The starting design was an antibody Fv set against a KTSC domain-containing protein from Paenibacillus. Its VH loops met a turn in the target and the strands on either side, while VL reached toward the target's N-terminus.

Target sequence: MLVPVESKQIAFCSYNEGESSLYLYYHTGDVAIFSSIGKTDYQSIIDSPNRYDTLMMIMKKSHTCAEIDPNFPELRMD

Starting design: VH: EVQLVESGGGLVKPGGSLKLSCAASGFTFSDYGMSWVRQTPEKRLEWVAMINSSGSSIYYPDSVKGRFTISRDNAKNTLYLQMSSLRSEDTAMYYCARDYVPFLFQYWGQGTLVTVSA VL: DIQMTQSPASQSASLGESVTITCLASQTTNGLIAWYQQKPGKSPQLLIYAVDYLEDGVPSRFSGSGSGTKFSFKISSLQAEDFVSYYCQQGDLDSATFGGGTKLEIK

The two are predicted to dock like this:
Amino acid sequence: MLVPVESKQIAFCSYNEGESSLYLYYHTGDVAIFSSIGKTDYQSIIDSPNRYDTLMMIMKKSHTCAEIDPNFPELRMD
Amino acid sequence: EVQLVESGGGLVKPGGSLKLSCAASGFTFSDYGMSWVRQTPEKRLEWVAMINSSGSSIYYPDSVKGRFTISRDNAKNTLYLQMSSLRSEDTAMYYCARDYVPFLFQYWGQGTLVTVSA
Amino acid sequence: DIQMTQSPASQSASLGESVTITCLASQTTNGLIAWYQQKPGKSPQLLIYAVDYLEDGVPSRFSGSGSGTKFSFKISSLQAEDFVSYYCQQGDLDSATFGGGTKLEIK
Repeated sequence: MLVPVESKQIAFCSYNEGESSLYLYYHTGDVAIFSSIGKTDYQSIIDSPNRYDTLMMIMKKSHTCAEIDPNFPELRMD
Repeated sequence: EVQLVESGGGLVKPGGSLKLSCAASGFTFSDYGMSWVRQTPEKRLEWVAMINSSGSSIYYPDSVKGRFTISRDNAKNTLYLQMSSLRSEDTAMYYCARDYVPFLFQYWGQGTLVTVSA
Repeated sequence: DIQMTQSPASQSASLGESVTITCLASQTTNGLIAWYQQKPGKSPQLLIYAVDYLEDGVPSRFSGSGSGTKFSFKISSLQAEDFVSYYCQQGDLDSATFGGGTKLEIK
């Protein structure tokens, strides 16, 4: 099931429980796939009032913010 | 307003070639994936090409693979479809679309008609 | 590729009634399911995306539902302008396919 993410770059996320994979769908026409994402962490994203911020916090453990949103650190530094 | 304006359609004989253009305005073209979608005389809709914002990822269905080439010029805000080895079944209205994400066609142009006939 | 079987091909109804259009996918989808409206002589217009999300500006009488392989599109309280054609569409990681369309006609 696709869940909206309120951000400039990432439109949706989805989770494949059998693969433990998080899918990120971008307006750029790209889809990124990240393995080894726990269901509890995914549930935290979909339940969050700010899904983009929660997504960034969870992915920081295994991936850099640049891998998820290359403009994120630059926008936050402003 | 998002605007997409196709051009380059016309009458062409089987085996011929044609290049379509789509002029985009009202949005940052280089931030979005783009597609071509066609509608046959029988009113069937068929996706025929998709290109991501950078041009690094490109997809075609088997029906046009090897005959059609999608490209874009982000400096000119223009999407292209080079068609070759055209067949009568390629006759359709060709639409340019801005993808919200890969294979969700959010905004469509008004189309350009391609007729392939002997 | 995932094939989309859309039914019915045509449907008659009266103003104020409700109608439901169905699409069956040949295999389980990722939920990138969209519904489009096409008025005569115009390009398709996105109404519903990701199964059940309304595109901005689309009236709430339009709705979508479904999961797995079966997806439905419903118009409640039909208005005169709704008697046009509708298409379902699925997207995969590398391809998209449309249903065959449904022409909605006033009784």

Residues are numbered sequentially along each chain. Binder residues carry a VH or VL label, and unlabelled ones belong to the target. All structures and outcomes here came from computation, with nothing measured in the lab.

At the turn, the backbone of VH Gly33 hydrogen-bonded to the backbones of His27 and Thr28, and that of VH Ser53 to Thr28. VH Tyr100 bonded to His27 through a backbone group, and VH Asn52 bonded to Asp30. Nearby, Phe12 was surrounded by VH Tyr100, Val101 and Leu104 and by VL Tyr49 and Ala50.

The first candidate was VL Tyr49Lys, which on its own appeared to favor binding in the prediction. This framework position lay against Phe12 both before and after. Lysine's long aliphatic stem can cover an aromatic ring while its charge stays in water, though the contacts did not show why it beat tyrosine. The mutation was carried forward.

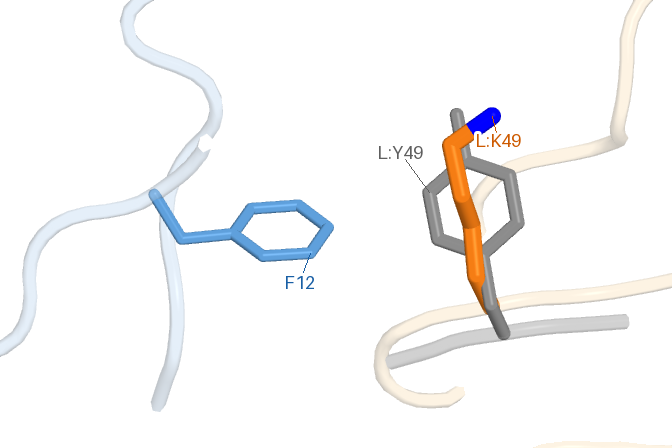
VL Tyr49Lys beside Phe12, with the old side chain in gray, the new one in orange and the target in blue. These views use one predicted model apiece and draw its polar contacts as dashes; the description keeps to bonds found in a majority of the models.

VH Tyr32His + VH Ser53Gln + VL Asn30Met was predicted to reduce binding sharply. VH Tyr32 had rested on His27, VH Ser53 had held Thr28, and VL Asn30 had grazed Met1, Leu2 and Tyr25. The variant could not be placed reliably, so its new contacts were unknown. Glutamine may have crowded the turn, but no single mutation could be blamed, and all were dropped.

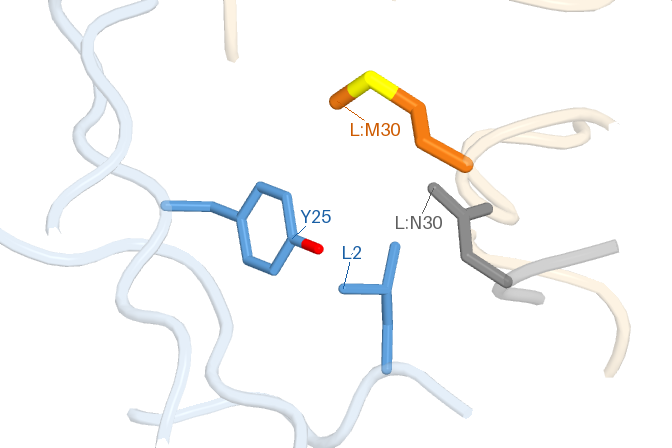
VL Asn30Met with the target's Leu2 and Tyr25.

Introduced into the best design so far, VH Val101Ser produced a predicted gain in binding. Valine in CDR-H3 had touched both Phe12 and Tyr25, whereas serine kept only Phe12. VH Met50 also eased away from Gly29, and VH Pro102 from Asp30. These losses did not explain the gain, though a small, unbranched residue may have let the loop settle more comfortably. The serine was kept.

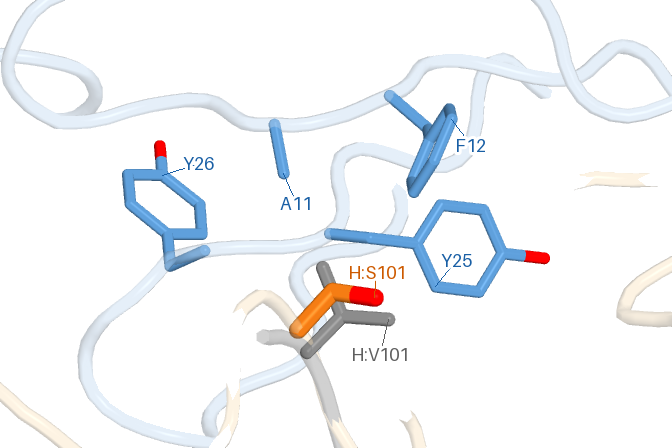
VH Val101Ser among Ala11, Phe12, Tyr25 and Tyr26.

For the VL Leu32Ser variant, the modelled interface bound far worse. Serine still reached Leu2, as leucine had, but CDR-H3 rearranged. VH Tyr100 lost its hydrogen bond to His27, VH Ser101 moved from Phe12 to Gly29, and VH Pro102 from Gly29 to Leu2, while VH Met50 regained Gly29. The leucine in CDR-L1 may have been bracing the neighboring loop, and it stayed in place.

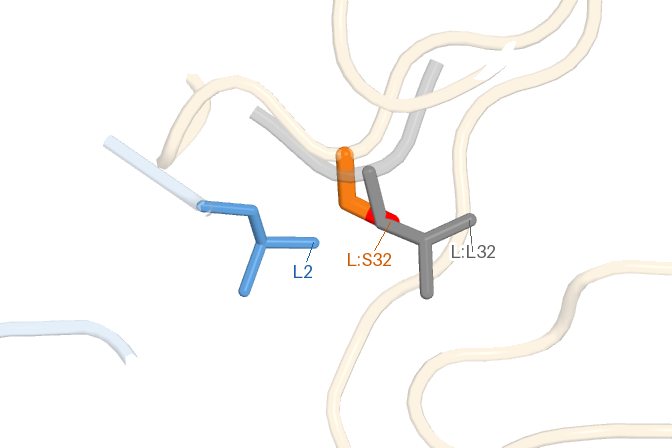
VL Leu32Ser next to the target's Leu2.

Once VH Ser101Arg was in the sequence, expected affinity was much lower. Serine had sat against Phe12, but the arginine variant gave no trustworthy binding geometry. Together with the earlier valine, this suggested a tight site where a long, charged side chain had little room. Serine remained.

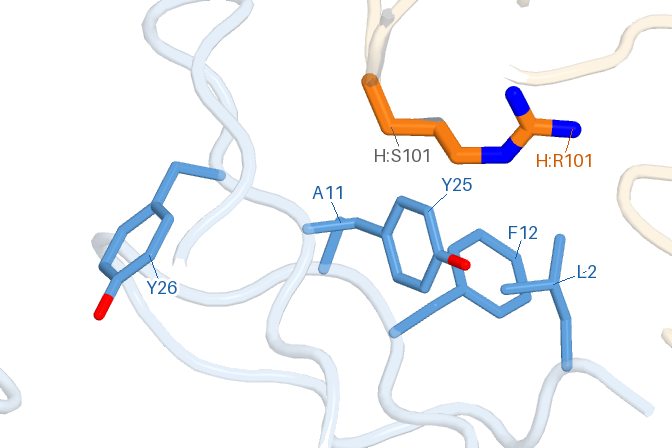
VH Ser101Arg with Leu2, Ala11, Phe12, Tyr25 and Tyr26.

VH Met50Thr + VH Ser53Lys + VL Tyr53Leu was computed to be strongly affinity-reducing. Beforehand, VH Met50 had skimmed Gly29, VH Ser53 had bonded to Thr28, and VL Tyr53 had leaned on Pro4. The resulting complex was too uncertain to read, and the set was discarded. This was another failure involving a long side chain at VH 53, a suggestive pattern, although that change was never isolated.

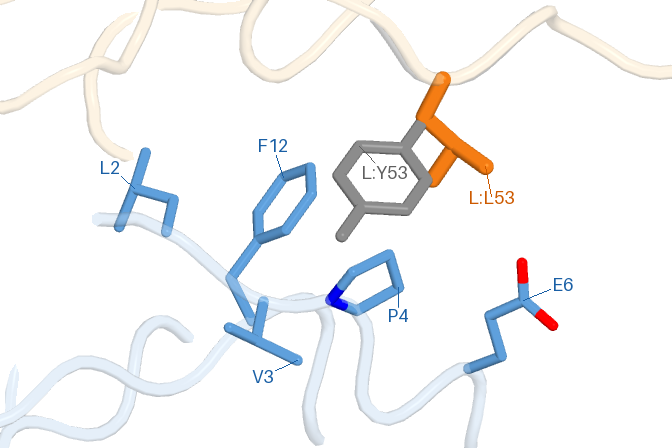
VL Tyr53Leu, laid onto the earlier design's pose, near Leu2, Pro4 and Phe12.

Taken alone, VH Asp99Asn appeared to favor binding in the model. Both residues made only glancing contact with His27, so the contacts offered no explanation. The swap removes a negative charge with little change in shape, which might help at a sheltered position at the base of CDR-H3. It joined the best design so far.

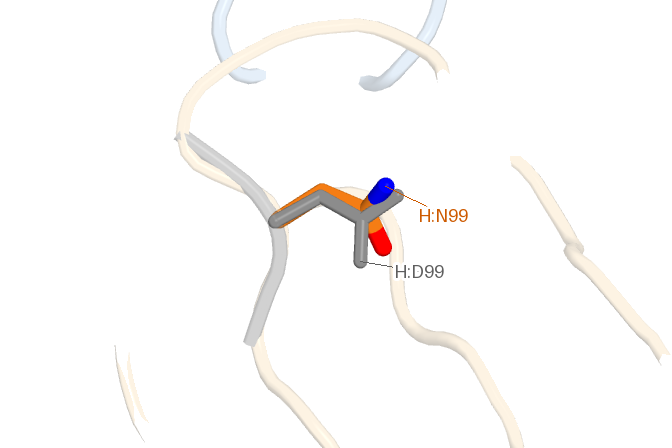
VH Asp99Asn, with no target residue close enough to be drawn.

In this binder, VH Gly33Ala + VH Asn99Asp + VH Ser101Val reduced predicted binding substantially. VH Ala33 kept the backbone bond to His27 but lost the one to Thr28, perhaps because its methyl group hindered a close approach. VH Asp99 still just brushed His27, VH Val101 regained Tyr25 alongside Phe12, and VH Leu104 came off Phe12. Since the candidate also reversed two earlier gains, alanine's share of the loss was unclear. None of it was retained.

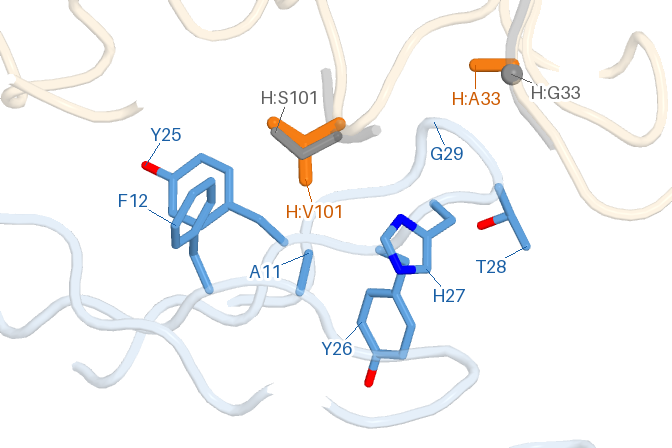
VH Ser101Val and VH Gly33Ala with Phe12, Tyr25, His27 and Thr28.

Added to the best design so far, VH Pro102Ile + VL Leu32Ser + VL Tyr53Asn produced a computed gain in binding. VH Pro102 had spread across Tyr25, Gly29 and Val31, while isoleucine engaged only Val31, a natural hydrophobic partner. VL Ser32 drew back from Leu2, VL Asn53 preserved the contact with Pro4, and VH Asn52 stopped pressing against Gly29.

All three mutations were carried forward, with no way to divide the credit. Notably, VL Leu32Ser had been strongly unfavorable alone. Its effect may have depended on its surroundings, including the residue at VH 102, or the other changes may have outweighed it.

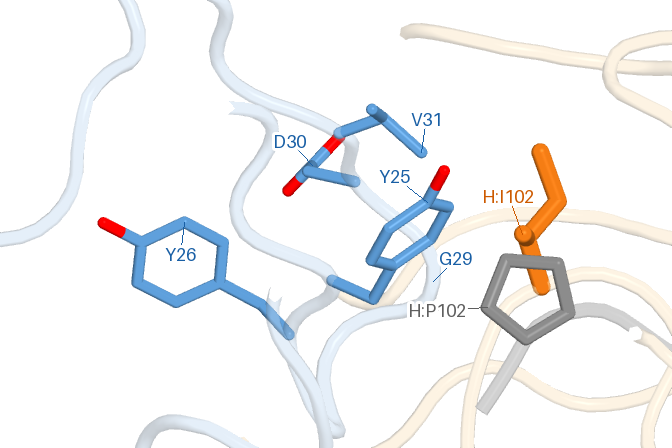
VH Pro102Ile beside Tyr25, Gly29 and Val31.

With VH Tyr32Ala, the interface was predicted to bind about the same. The tyrosine in CDR-H1 had lain against His27, and alanine only brushed His27 and Thr28. The ring therefore seemed to contribute little despite its visible contact. With no gain on offer, tyrosine stayed.

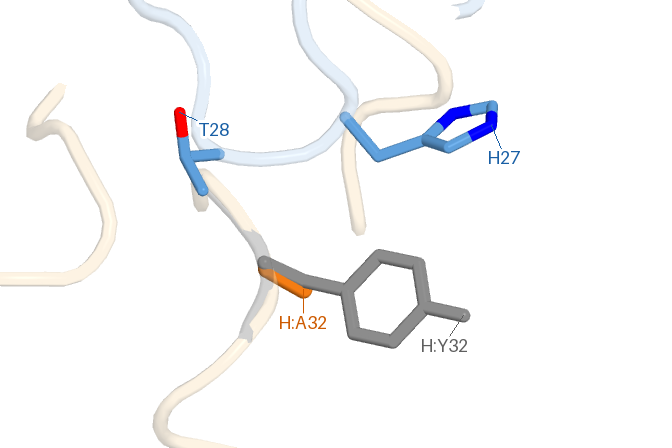
VH Tyr32Ala near His27 and Thr28.

With VH Gly33Ala + VH Ser101Val + VH Ile102Ala in the sequence, modelled affinity was far lower. VH Ala33 again lost the backbone bond to Thr28, and VH Val101 again added Tyr25 to its Phe12 contact. VH Ala102 touched Gly29 instead of Val31, and VH Met50 left Gly29. The repeated loss of the same bond cast suspicion on the alanine at VH 33, but it never appeared without the valine at VH 101. The candidate was set aside.

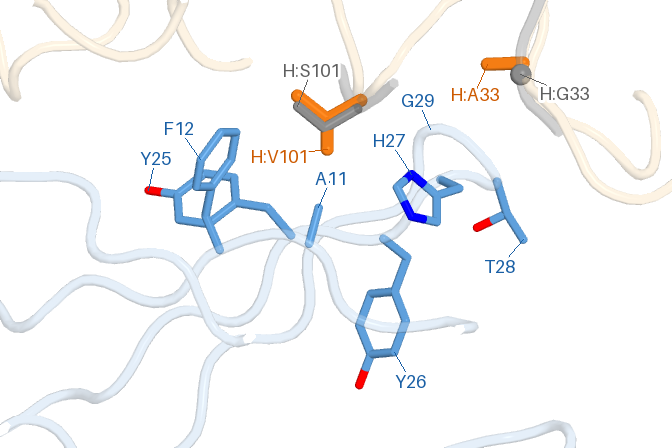
VH Ser101Val and VH Gly33Ala shown with Phe12, Tyr25, Thr28 and Gly29.

VH Asp31Gly + VH Gly33Pro + VH Ser53Gly came out as markedly affinity-reducing in the calculation. VH 31 stayed at the fringe of His27 and Thr28. VH Pro33 sat against Thr28 and Gly29 but lost the glycine's backbone bonds, consistent with proline's restricted geometry and missing amide hydrogen. VH Gly53 kept its backbone bond to Thr28 without the serine's packing.

Elsewhere, VH Tyr32 left His27, VH Met50 left Gly29 and VH Ser101 left Phe12. VH Ile102 gained Gly29, VL Ser32 gained Leu2, and VL Asn30 formed a backbone bond to Leu2. These additions apparently did not compensate, and the mutations were dropped.

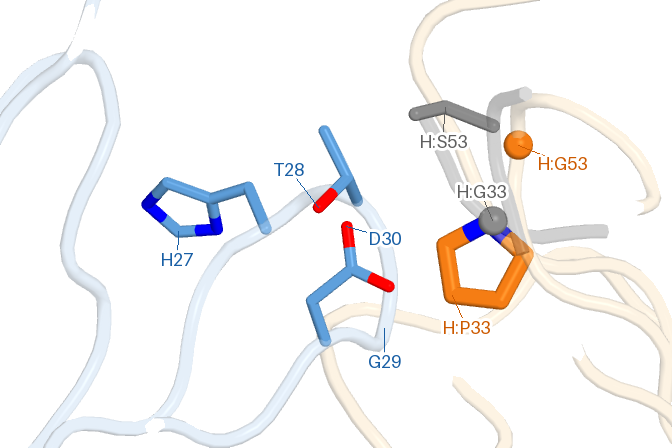
VH Gly33Pro and VH Ser53Gly along His27, Thr28, Gly29 and Asp30.

Taken together, VH Asp31Asn + VH Leu104Trp + VL Lys49Asn appeared to disfavor predicted binding heavily. VH 31 remained peripheral. VH Trp104 reached Leu2 as well as Phe12, while the shorter VL Asn49 nearly lost Phe12. VH Phe103 picked up Leu2 and Tyr25, and VH Ile102 picked up Gly29. However, VH Gly33 lost its bond to His27, VH Tyr32 came off His27, and VH Met50 came off Gly29. The bulky tryptophan may have tilted the binder away from the turn, though it was not tested separately. The set was rejected.

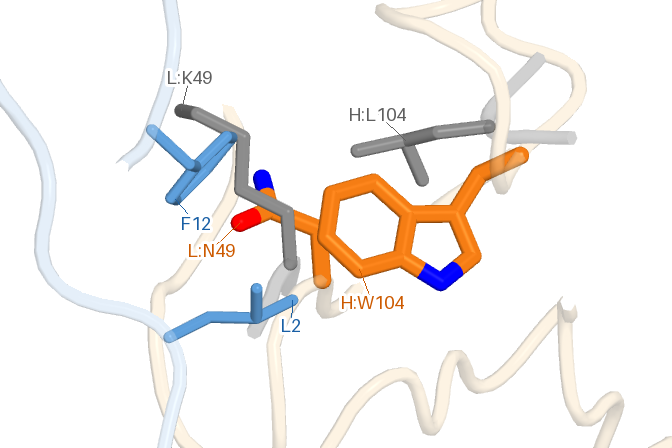
VH Leu104Trp and VL Lys49Asn around Leu2 and Phe12.

In this binder, VH Tyr32His did not appreciably alter expected binding. Histidine traded tyrosine's firm contact with His27 for a light touch on His27 and Thr28, much as alanine had, and it was not adopted. Its neutrality here hinted that the earlier failure containing it owed more to VH Ser53Gln or VL Asn30Met, although the background had since changed.

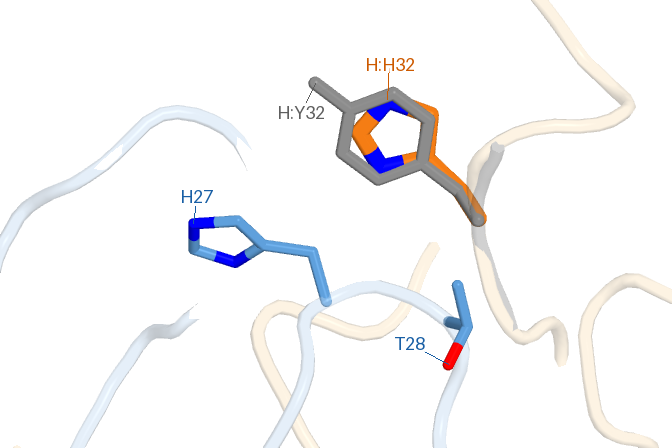
VH Tyr32His next to His27 and Thr28.

Introduced into the best design so far, VH Asp31Glu produced no net change in computed binding. Both acids hovered at the edge of His27 and Thr28, so the extra methylene apparently found nothing new to engage. Aspartate was retained.

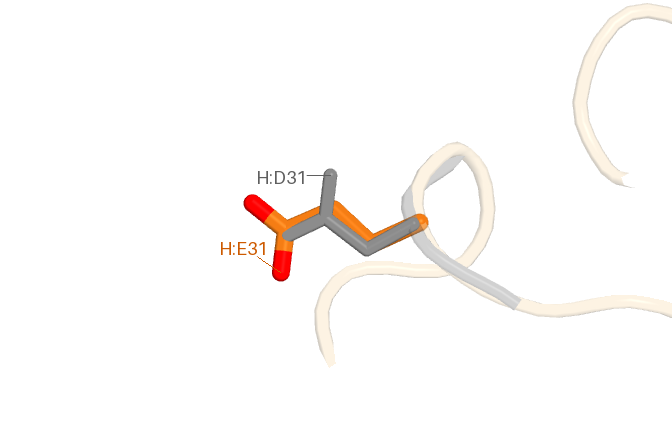
VH Asp31Glu, with no target residue near enough to appear.

The best design overall combined VH Asp99Asn + VH Val101Ser + VH Pro102Ile with VL Leu32Ser + VL Tyr49Lys + VL Tyr53Asn. It was predicted to bind far better than the start, through a confidently modelled interface. It kept the original hydrogen bonds around the turn, while VL Asn30 made a backbone bond to Met1 and VL Ala50 touched Leu2 as well as Phe12.

Final design: VH: EVQLVESGGGLVKPGGSLKLSCAASGFTFSDYGMSWVRQTPEKRLEWVAMINSSGSSIYYPDSVKGRFTISRDNAKNTLYLQMSSLRSEDTAMYYCARNYSIFLFQYWGQGTLVTVSA VL: DIQMTQSPASQSASLGESVTITCLASQTTNGSIAWYQQKPGKSPQLLIKAVDNLEDGVPSRFSGSGSGTKFSFKISSLQAEDFVSYYCQQGDLDSATFGGGTKLEIK

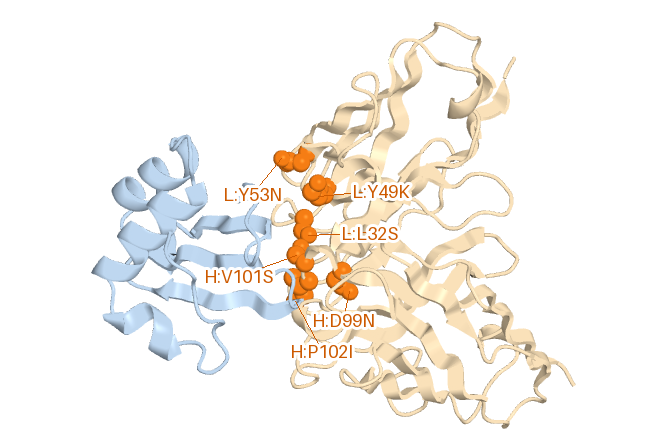
The whole final complex, with the target in pale blue, the binder in pale orange and the side chains that differ from the start as orange spheres.

For this target, the predictions favored a close backbone fit to His27 and Thr28, with glycine at VH 33 and serine at VH 53, supported by VH Tyr100 bonding to His27 and VH Asn52 to Asp30. Around Phe12 they favored a small serine at VH 101 and the long stem of lysine at VL 49, alongside VH Tyr100, VH Leu104 and VL Ala50. Neutral asparagine was preferred to aspartate at VH 99. Val31 was covered by the hydrophobic VH Ile102 and VL Leu93, though the isoleucine was supported only in combination with VL Ser32 and VL Asn53. VH 32 tolerated smaller residues, and VH 31 accepted either acid.

The predictions argued against arginine at VH 101 and against shrinking VL Leu32 by itself. On weaker evidence from combined mutations, they also disfavored replacing VH Gly33, lengthening VH 53 or enlarging VH 104. Extra contacts elsewhere never rescued a candidate that had lost a hydrogen bond to His27 or Thr28.